# Tuning a minibinder against interleukin-12 receptor subunit beta-1

A loop tryptophan, with a leucine beside it, marks this site on a fibronectin type-III domain of human interleukin-12 receptor subunit beta-1. Facing it is a helical minibinder of 87 residues. Every structure and outcome here is computed, and none comes from a measurement.

Target sequence: TPHHVSVKNHSLDSVSVDWAPSLLSTCPGVLKEYVVRCRDEDSKQVSEHPVQPTETQVTLSGLRAGVAYTVQVRADTAWLRGVWSQPQRFSIEVQ

Starting binder: SNAAFEQMVLKHLEFLASITDPKQLAKKAEFLKKMMKLAERYKKAKEKGDEKMIRILKRKMRALMRGMRGELPEEFRKRMPDEEESN

Predicted starting complex, target first:
């Protein structure tokens, strides 16, 4: 389970999401990918973003200022899906 | 349930990944290899809906996790996840 999920401003319509590497990343061939899930809390629309196992960051674009979002990260093996991280709520400030 | 079992297996894989003691690395590698082979067979059995094979593979994976507890030094046994699902 990924820990220390952090969200940082990137631009007016995007954020950078980063997390601590899964312990599974220390074992060759075990970690297949991370999946980042972002939910728009107004529309309830969900997006999922697969990320290579060697990466611990992704930029989420096309977001709307003033909207509440929830992001979670999951570390998957080829055989078993991981557990979603604790949800992190964020919004982009309206300028 | 299959989901609860799968989470238990994942916790054991994360535990194995946490072992950095050079004296245990060979045992760690052996357990990971055996568990990964069983997990692959388990995934295939799920895809086929082979309930009999699923039960057999769960039993084998639980036995492997119990065997791992018996082969590791006591300090590691205290950190191991439970090998049983909650009822």
């Amino acid at each position: 389970t990924p820990h220390h999920v952090s969200v940082k401003n990137h631009s007016l319509d995007s954020v950078s999401v980063d997390w601590a590497p899964s312990l599974l990343s220390t074992c060759p061939g075990v970690l297949k990918e991370y999946v980042v899930r972002c939910r728009d809390e107004d529309s309830k629309q969900v997006s999922e973003h697969p990320v290579q196992p060697t990466e611990t960051q992704v930029t989420l674009s096309g977001l709307r200022a003033g909207v509440a979002y929830t992001v979670q990260v999951r570390a998957d093996t080829a055989w078993l899906r991981g557990v979603w991280s604790q949800p992190q709520r964020f919004s982009i400030e309206v300028q | 349930s299959n989901a609860a079992f799968e989470q238990m297996v994942l916790k054991h894989l994360e535990f194995l990944a946490s072992i950095t003691d050079p004296k245990q690395l060979a045992k760690k590698a052996e357990f990971l290899k055996k568990m990964m082979k069983l997990a692959e067979r388990y995934k295939k059995a799920k895809e086929k809906g082979d309930e009999k094979m699923i039960r057999i593979l769960k039993r084998k994976m639980r036995a492997l996790m119990r065997g791992m507890r018996g082969e590791l030094p006591e300090e590691f046994r205290k950190r191991m996840p439970d090998e049983e699902e909650s009822n």

The binder's first helix lies against target Thr1, Leu23, Leu24, Leu80, Gly82 and Val83. Its second helix meets target Cys27, Ala78, Trp79 and Leu80. Each design is built on, and compared with, the best design so far.

## Design 1

Problem: How does the starting binder respond to p.Glu6Asp/p.Val9Phe/p.Leu10Met/p.Met36His?

Solution: The modelled interface deteriorates slightly. Binder Met10 keeps leucine's contact with target Gly82 and also reaches Thr77 and Leu80, while the other mutated positions keep their partners. Despite further gains along helix 1, binder Glu40 stops resting against target Trp79, which may offset them. The mutations are dropped.

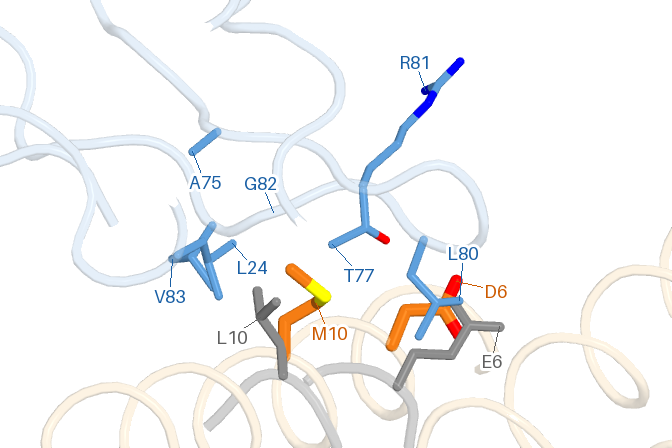
Binder p.Leu10Met/p.Glu6Asp near target Thr77, Leu80 and Gly82, with old side chains gray, new ones orange and target residues blue. Dashes in these pictures mark polar contacts in a single prediction; a bond that most other predictions lack is treated as absent in the text.

## Design 2

Problem: What follows from p.Glu6Tyr/p.Gln7Asn/p.Lys43Leu?

Solution: The design underperforms badly in silico and cannot be placed reliably on the target. Beforehand, binder Glu6 and Gln7 touch target Leu80 and Val83, and binder Lys43 hydrogen-bonds to the backbone of target Ala78. A leucine side chain cannot donate that bond, a plausible cause that is not tested alone.

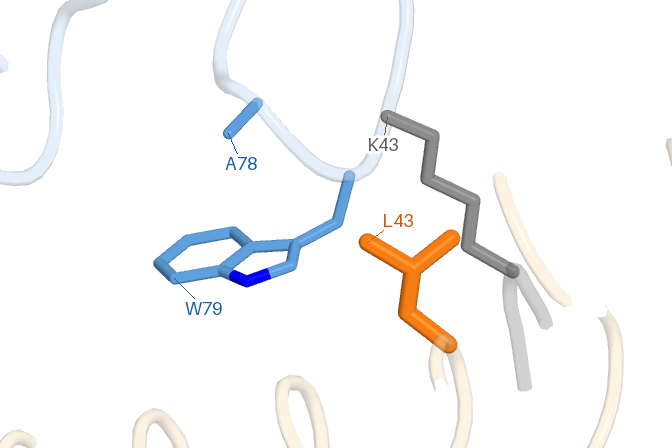
Binder p.Lys43Leu with target Ala78 and Trp79.

## Design 3

Problem: What does p.Ala39Leu/p.Arg77Lys do, in helices 2 and 4?

Solution: The modelled interface improves greatly, and both mutations are carried forward. Where binder Ala39 touches only target Trp79, leucine reaches Leu80 too, probably filling space between these nonpolar side chains. Binder Glu40 switches from leaning on target Trp79 to hydrogen-bonding with it. Binder position 77 has no lasting target contact, making Leu39 the likelier contributor.

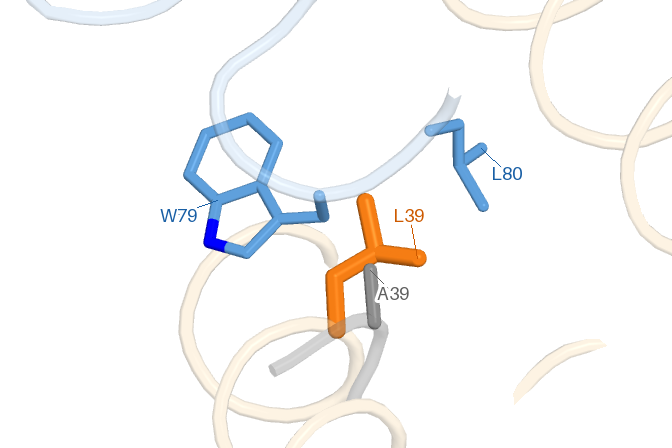
Binder p.Ala39Leu beside target Trp79 and Leu80.

## Design 4

Problem: How does p.Ser18Arg/p.Ala29Lys/p.Met36Glu/p.Lys43Asn compare with the best design so far?

Solution: It underperforms by a wide margin in silico. Binder Asn43 bonds to the backbone of target Trp79, where lysine reaches Ala78, and binder Glu40 loses its hydrogen bond. Binder Arg18 settles against target Leu23, binder Glu36 stays on Trp79, and binder Lys29 finds no steady partner. The rearranged hydrogen bonds may account for part of the loss.

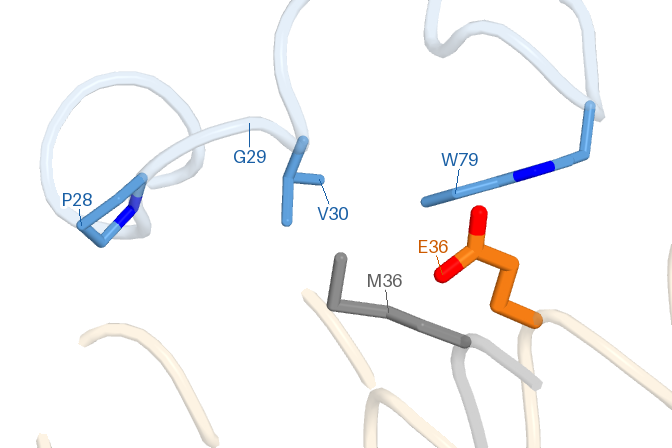
Binder p.Met36Glu with target Pro28, Val30 and Trp79.

## Design 5

Problem: What is the effect of p.Glu6Trp/p.Met36Trp/p.Lys43Val?

Solution: The modelled interface deteriorates sharply, leaving no trustworthy arrangement of the chains. The new tryptophans replace binder residues lying against target Leu80 and Trp79 and might crowd them. Valine also lacks the amino group that lysine offers the backbone of target Ala78.

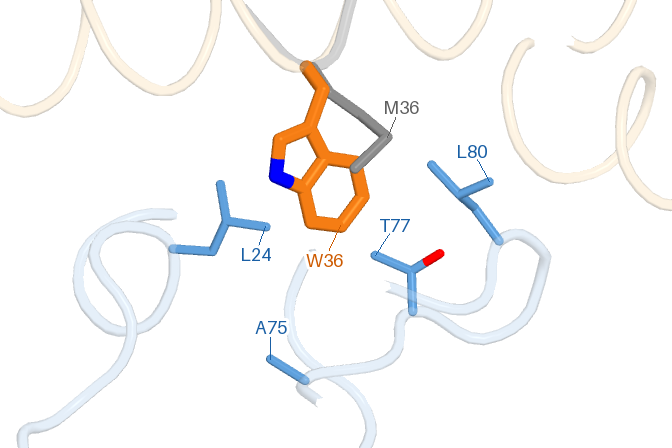
Binder p.Met36Trp with target Leu24, Thr77 and Leu80, the old binder laid onto the new pose.

## Design 6

Problem: Where does p.Gln7Arg/p.Met36Lys/p.Leu39Ala/p.Asp82Gly leave the binder?

Solution: It underperforms heavily in silico. Binder Ala39 no longer reaches target Leu80, and binder Glu40 loses its hydrogen bond to target Trp79. Binder Lys36 still meets that tryptophan, while binder Arg7 only grazes target Val83. Since binder Lys77 is still present, the result points toward Leu39 as the useful part of design 3.

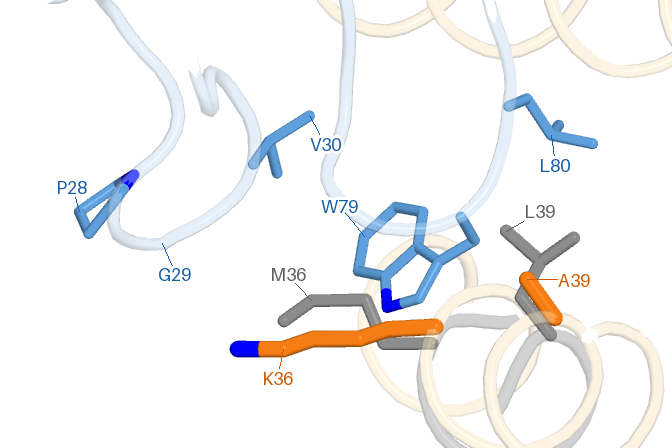
Binder p.Met36Lys/p.Leu39Ala near target Val30, Trp79 and Leu80.

## Design 7

Problem: How do two nonpolar replacements in helix 1, p.Glu6Val/p.Gln7Phe, fare?

Solution: The modelled interface holds about level, and neither is kept. Binder Val6 takes over glutamate's contact with target Leu80, whereas binder Phe7 only brushes target Val83. Extra hydrophobicity here seems to offer little.

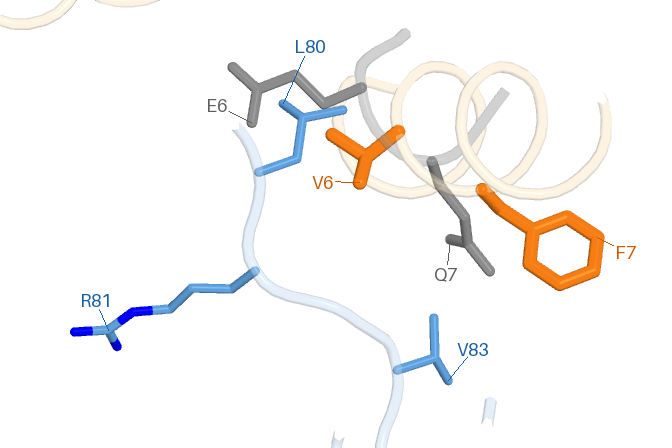
Binder p.Glu6Val/p.Gln7Phe with target Leu80, Arg81 and Val83.

## Design 8

Problem: What happens with p.Glu14Asp/p.Lys28Tyr?

Solution: The modelled interface deteriorates markedly. Binder Glu14 hydrogen-bonds to the backbone of target Thr1 and rests against Leu24, but aspartate, one carbon shorter, merely skims them. Binder Tyr28 gives up a faint contact with target Cys27, and binder Leu10 shifts from target Gly82 to Leu80. Preserving charge apparently does not make up for lost reach, though tyrosine may contribute.

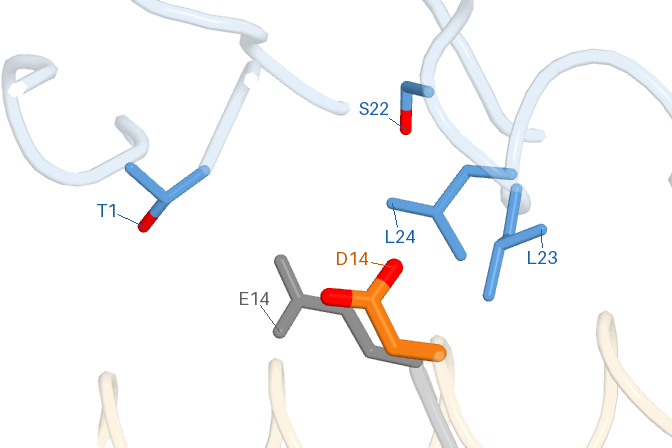
Binder p.Glu14Asp near target Thr1, Leu23 and Leu24.

## Design 9

Problem: What results from p.Gln7Arg/p.Met36Lys/p.Leu39Ala/p.Lys77Arg?

Solution: This design underperforms greatly in silico. As in design 6, binder position 39 loses target Leu80, and binder Glu40 loses its bond to target Trp79. This time binder Arg7 keeps its contact with target Val83, so suspicion falls on the shared helix 2 mutations, whose effects cannot be separated.

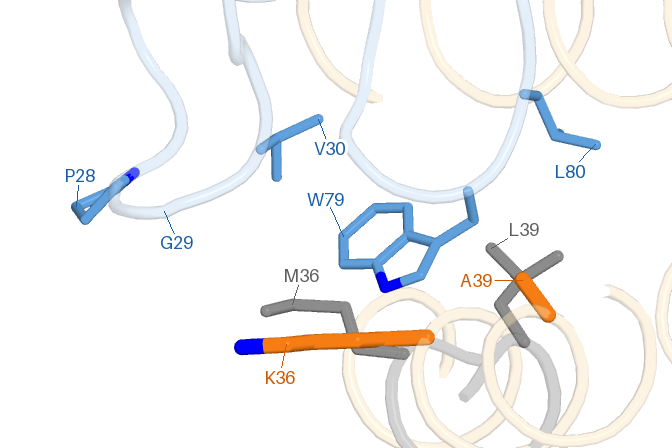
Binder p.Met36Lys/p.Leu39Ala with target Pro28, Trp79 and Leu80.

## Design 10

Problem: How does the interface take p.Val9Tyr/p.Lys28Val/p.Lys43Phe?

Solution: It deteriorates severely in the model, and the binder's placement becomes uncertain. Phenylalanine cannot reproduce the hydrogen bond from binder Lys43 to target Ala78. Tyrosine may also be too large where binder Val9 meets target Leu80.

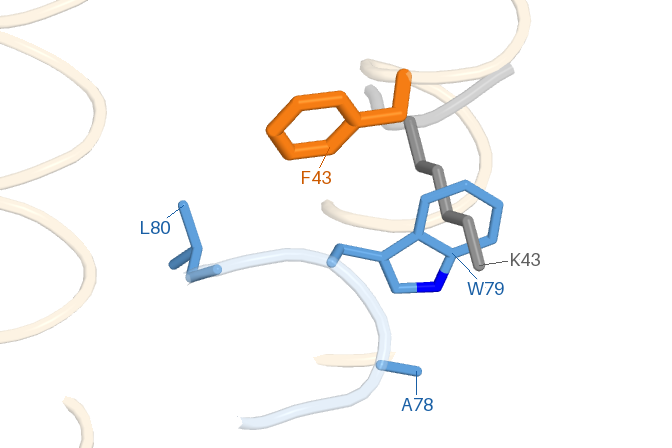
Binder p.Lys43Phe with target Ala78, Trp79 and Leu80.

## Design 11

Problem: What does p.Leu10Met/p.Glu14Leu/p.Met36Ile bring?

Solution: Performance in silico is about unchanged, so the best design so far stands. Binder Leu14 forfeits the bond to target Thr1 but stays against Leu24. Binder Met10 trades target Gly82 for Thr77 and Leu80, and binder Ile36 remains on Trp79. Alongside design 8, this suggests that packing at position 14 matters more than charge, although the other mutations could be compensating.

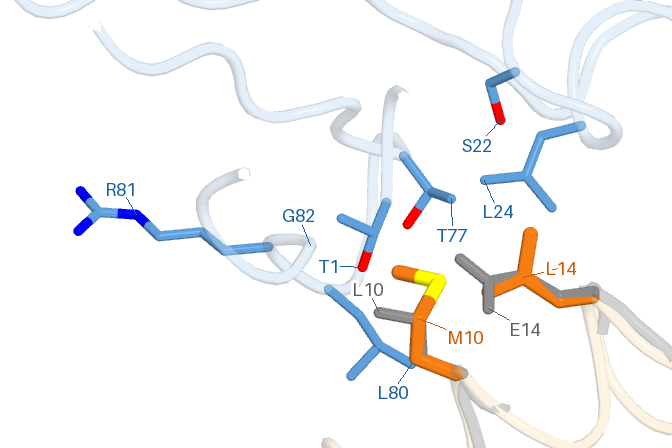
Binder p.Leu10Met/p.Glu14Leu near target Thr1, Leu24, Thr77 and Leu80.

## Design 12

Problem: How does p.Ser18Arg/p.Lys58Arg/p.Glu84Phe perform?

Solution: It plainly underperforms in silico. Binder Arg18 makes fuller contact with target Leu23 than serine does, but its neighbor Ala17 loses target Leu24, as in design 4. Arginine may be nudging this part of helix 1 aside. Binder positions 58 and 84 have no stable target contacts to explain the result.

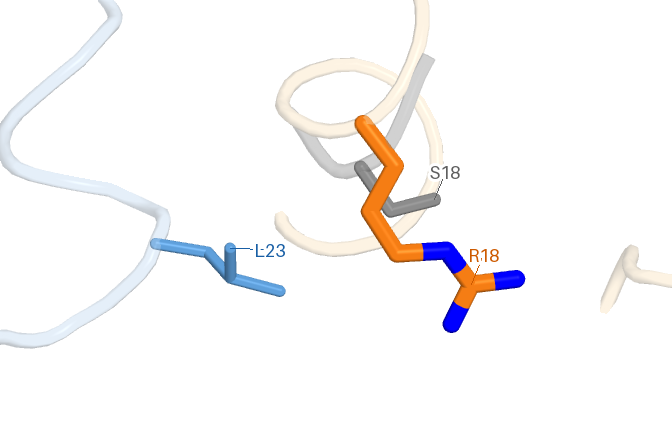
Binder p.Ser18Arg beside target Leu23.

## Design 13

Problem: What comes of p.Glu14Ile/p.Ala17Phe/p.Met36Leu/p.Lys43Ile?

Solution: The modelled interface deteriorates steeply, with no dependable docking geometry. The isoleucines remove the side chains that bond to the backbones of target Thr1 and Ala78. Phenylalanine also puts a ring where the small binder Ala17 fits against target Leu23 and Leu24. Any of these could contribute.

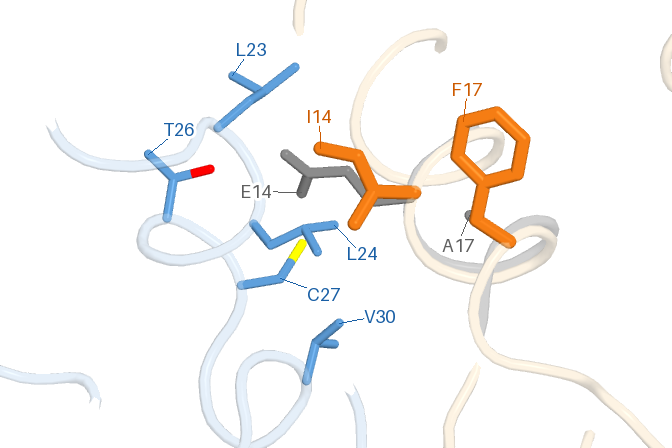
Binder p.Glu14Ile/p.Ala17Phe with target Leu23, Leu24 and Cys27, the old binder laid onto the new pose.

## Design 14

Problem: How does p.Gln7Arg/p.Gly70Arg/p.Asp82Glu compare?

Solution: It clearly outperforms the best design so far in silico, and all three mutations are kept. Binder Arg7 lies against target Val83 as glutamine does, while binder positions 70 and 82 remain without steady partners. The contacts do not explain the gain. Replacing flexible glycine might stabilize helix 3, but that is conjecture.

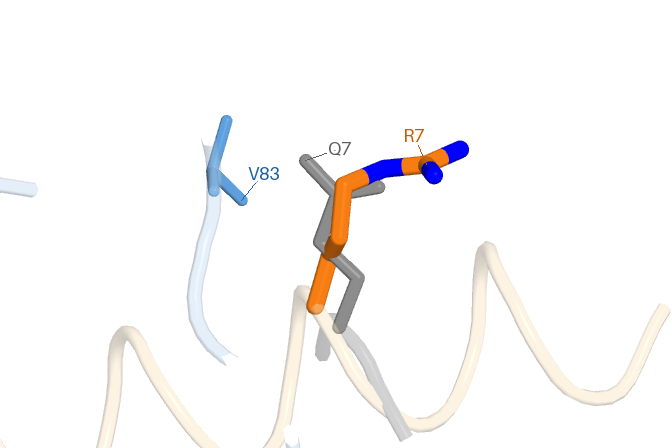
Binder p.Gln7Arg beside target Val83.

## Design 15

Problem: What is the outcome of p.Glu6Ser/p.Leu10His in helix 1?

Solution: The modelled interface deteriorates a little. Binder His10 stays against target Gly82 and adds a hydrogen bond to the backbone of Ala75. However, the short binder Ser6 scarcely reaches target Leu80, and binder Lys43 loses its bond to target Ala78. These losses seem just to outweigh the gain.

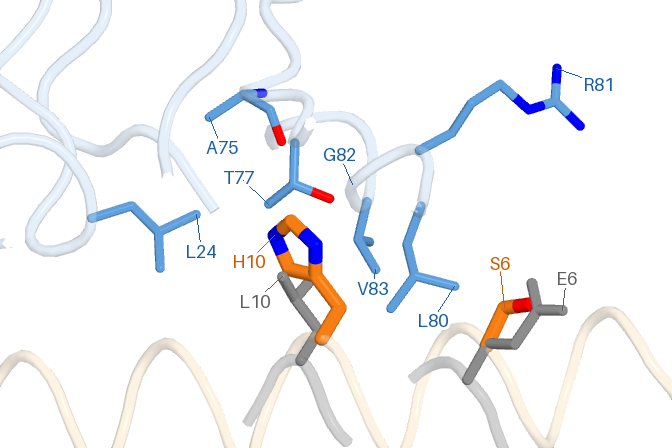
Binder p.Leu10His/p.Glu6Ser near target Ala75, Leu80 and Gly82.

## Design 16

Problem: How does the binder fare with p.Val9Met/p.Leu10Gln/p.Glu14Ile/p.Glu40Ile?

Solution: It underperforms drastically in silico, and no convincing complex emerges. Isoleucine cannot supply the hydrogen bonds from binder Glu14 to target Thr1 or from binder Glu40 to target Trp79. Simultaneous changes facing target Leu80 and Gly82 leave the cause unresolved.

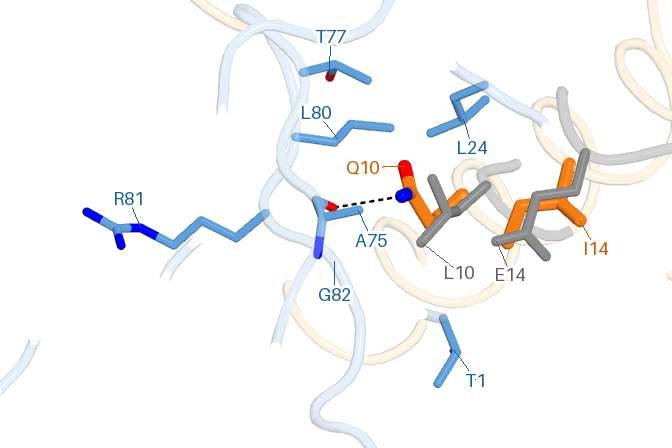
Binder p.Leu10Gln/p.Glu14Ile with target Thr1, Leu24, Leu80 and Gly82.

## Design 17

Problem: What does p.Met36Glu/p.Lys48Arg/p.Lys58Arg/p.Leu72Phe do?

Solution: The modelled interface improves slightly, and all four mutations are carried forward. Of these, only binder Glu36 steadily touches the target, meeting Trp79 as methionine does, perhaps through its methylene groups. Binder Leu10 and Tyr42 gain contact with target Leu80, which may explain the edge. No single mutation earns the credit, but Glu36 now looks a less likely cause of the loss in design 4.

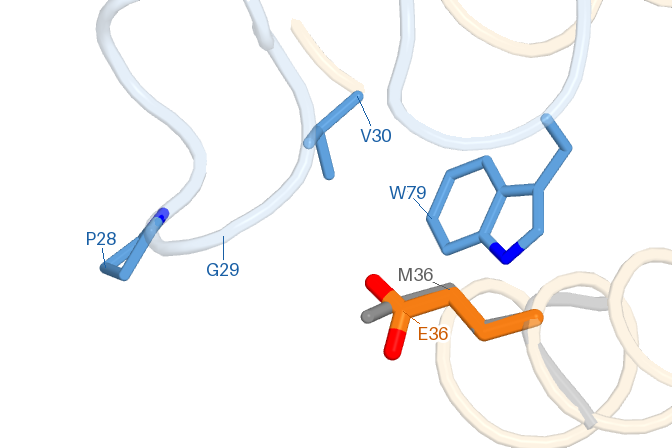
Binder p.Met36Glu near target Pro28, Gly29, Val30 and Trp79.

## Design 18

Problem: What follows from the aromatic replacements p.Val9Trp/p.Leu10Tyr/p.Lys28Trp/p.Glu40Trp?

Solution: The design underperforms by far in silico, and its position on the target is unresolved. Large rings may overfill the space where binder Val9 and Leu10 meet target Leu80. The binder also gives up the Glu40 carboxylate, a natural acceptor for the ring NH of target Trp79.

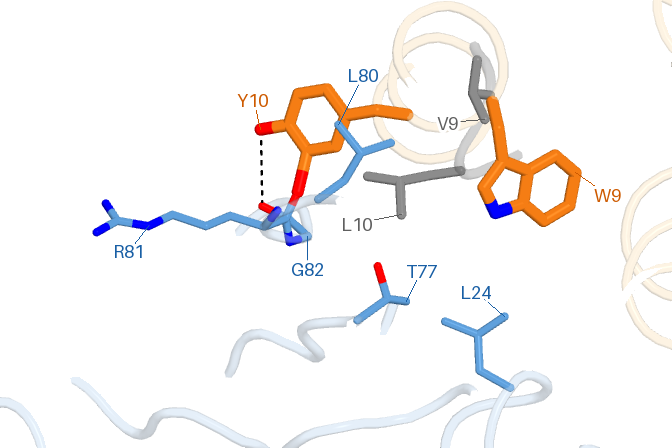
Binder p.Leu10Tyr/p.Val9Trp with target Leu24, Thr77, Leu80 and Gly82.

## What this target wants

Design 17 is the best overall and far outperforms the start in silico. It carries p.Gln7Arg/p.Met36Glu/p.Ala39Leu/p.Lys48Arg/p.Lys58Arg/p.Gly70Arg/p.Leu72Phe/p.Arg77Lys/p.Asp82Glu.

Final binder: SNAAFERMVLKHLEFLASITDPKQLAKKAEFLKKMEKLLERYKKAKERGDEKMIRILRRKMRALMRGMRREFPEEFKKRMPEEEESN

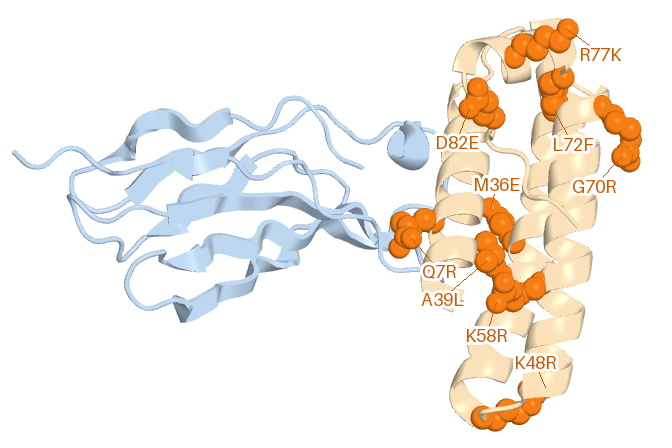
The whole final complex, with the target pale blue, the binder pale orange and side chains that differ from the start as orange spheres.

The predictions favor a binder that closes around target Trp79 and Leu80, although mutations always come in groups, so each preference is an inference. Binder Leu39 spans both residues, with binder Glu6, Val9, Leu10 and Tyr42 surrounding Leu80. At the tryptophan, the models favor binder Glu40 as a hydrogen-bond partner and binder Lys43 as a long donor reaching the backbone of target Ala78. Binder position 36 accommodates methionine, isoleucine or glutamate.

Elsewhere, the predictions favor glutamate or leucine at binder position 14 to reach target Leu24, a small Ala17 against target Leu23 and Leu24, and a long polar side chain at position 7 along target Val83. Binder Leu32 covers target Cys27 but is never varied.

The changes to avoid are those that accompany predicted losses in the binder: shrinking Leu39, shortening Glu14 to aspartate, replacing Glu40 or Lys43, putting arginine at position 18, and crowding several large aromatic rings onto the contact face.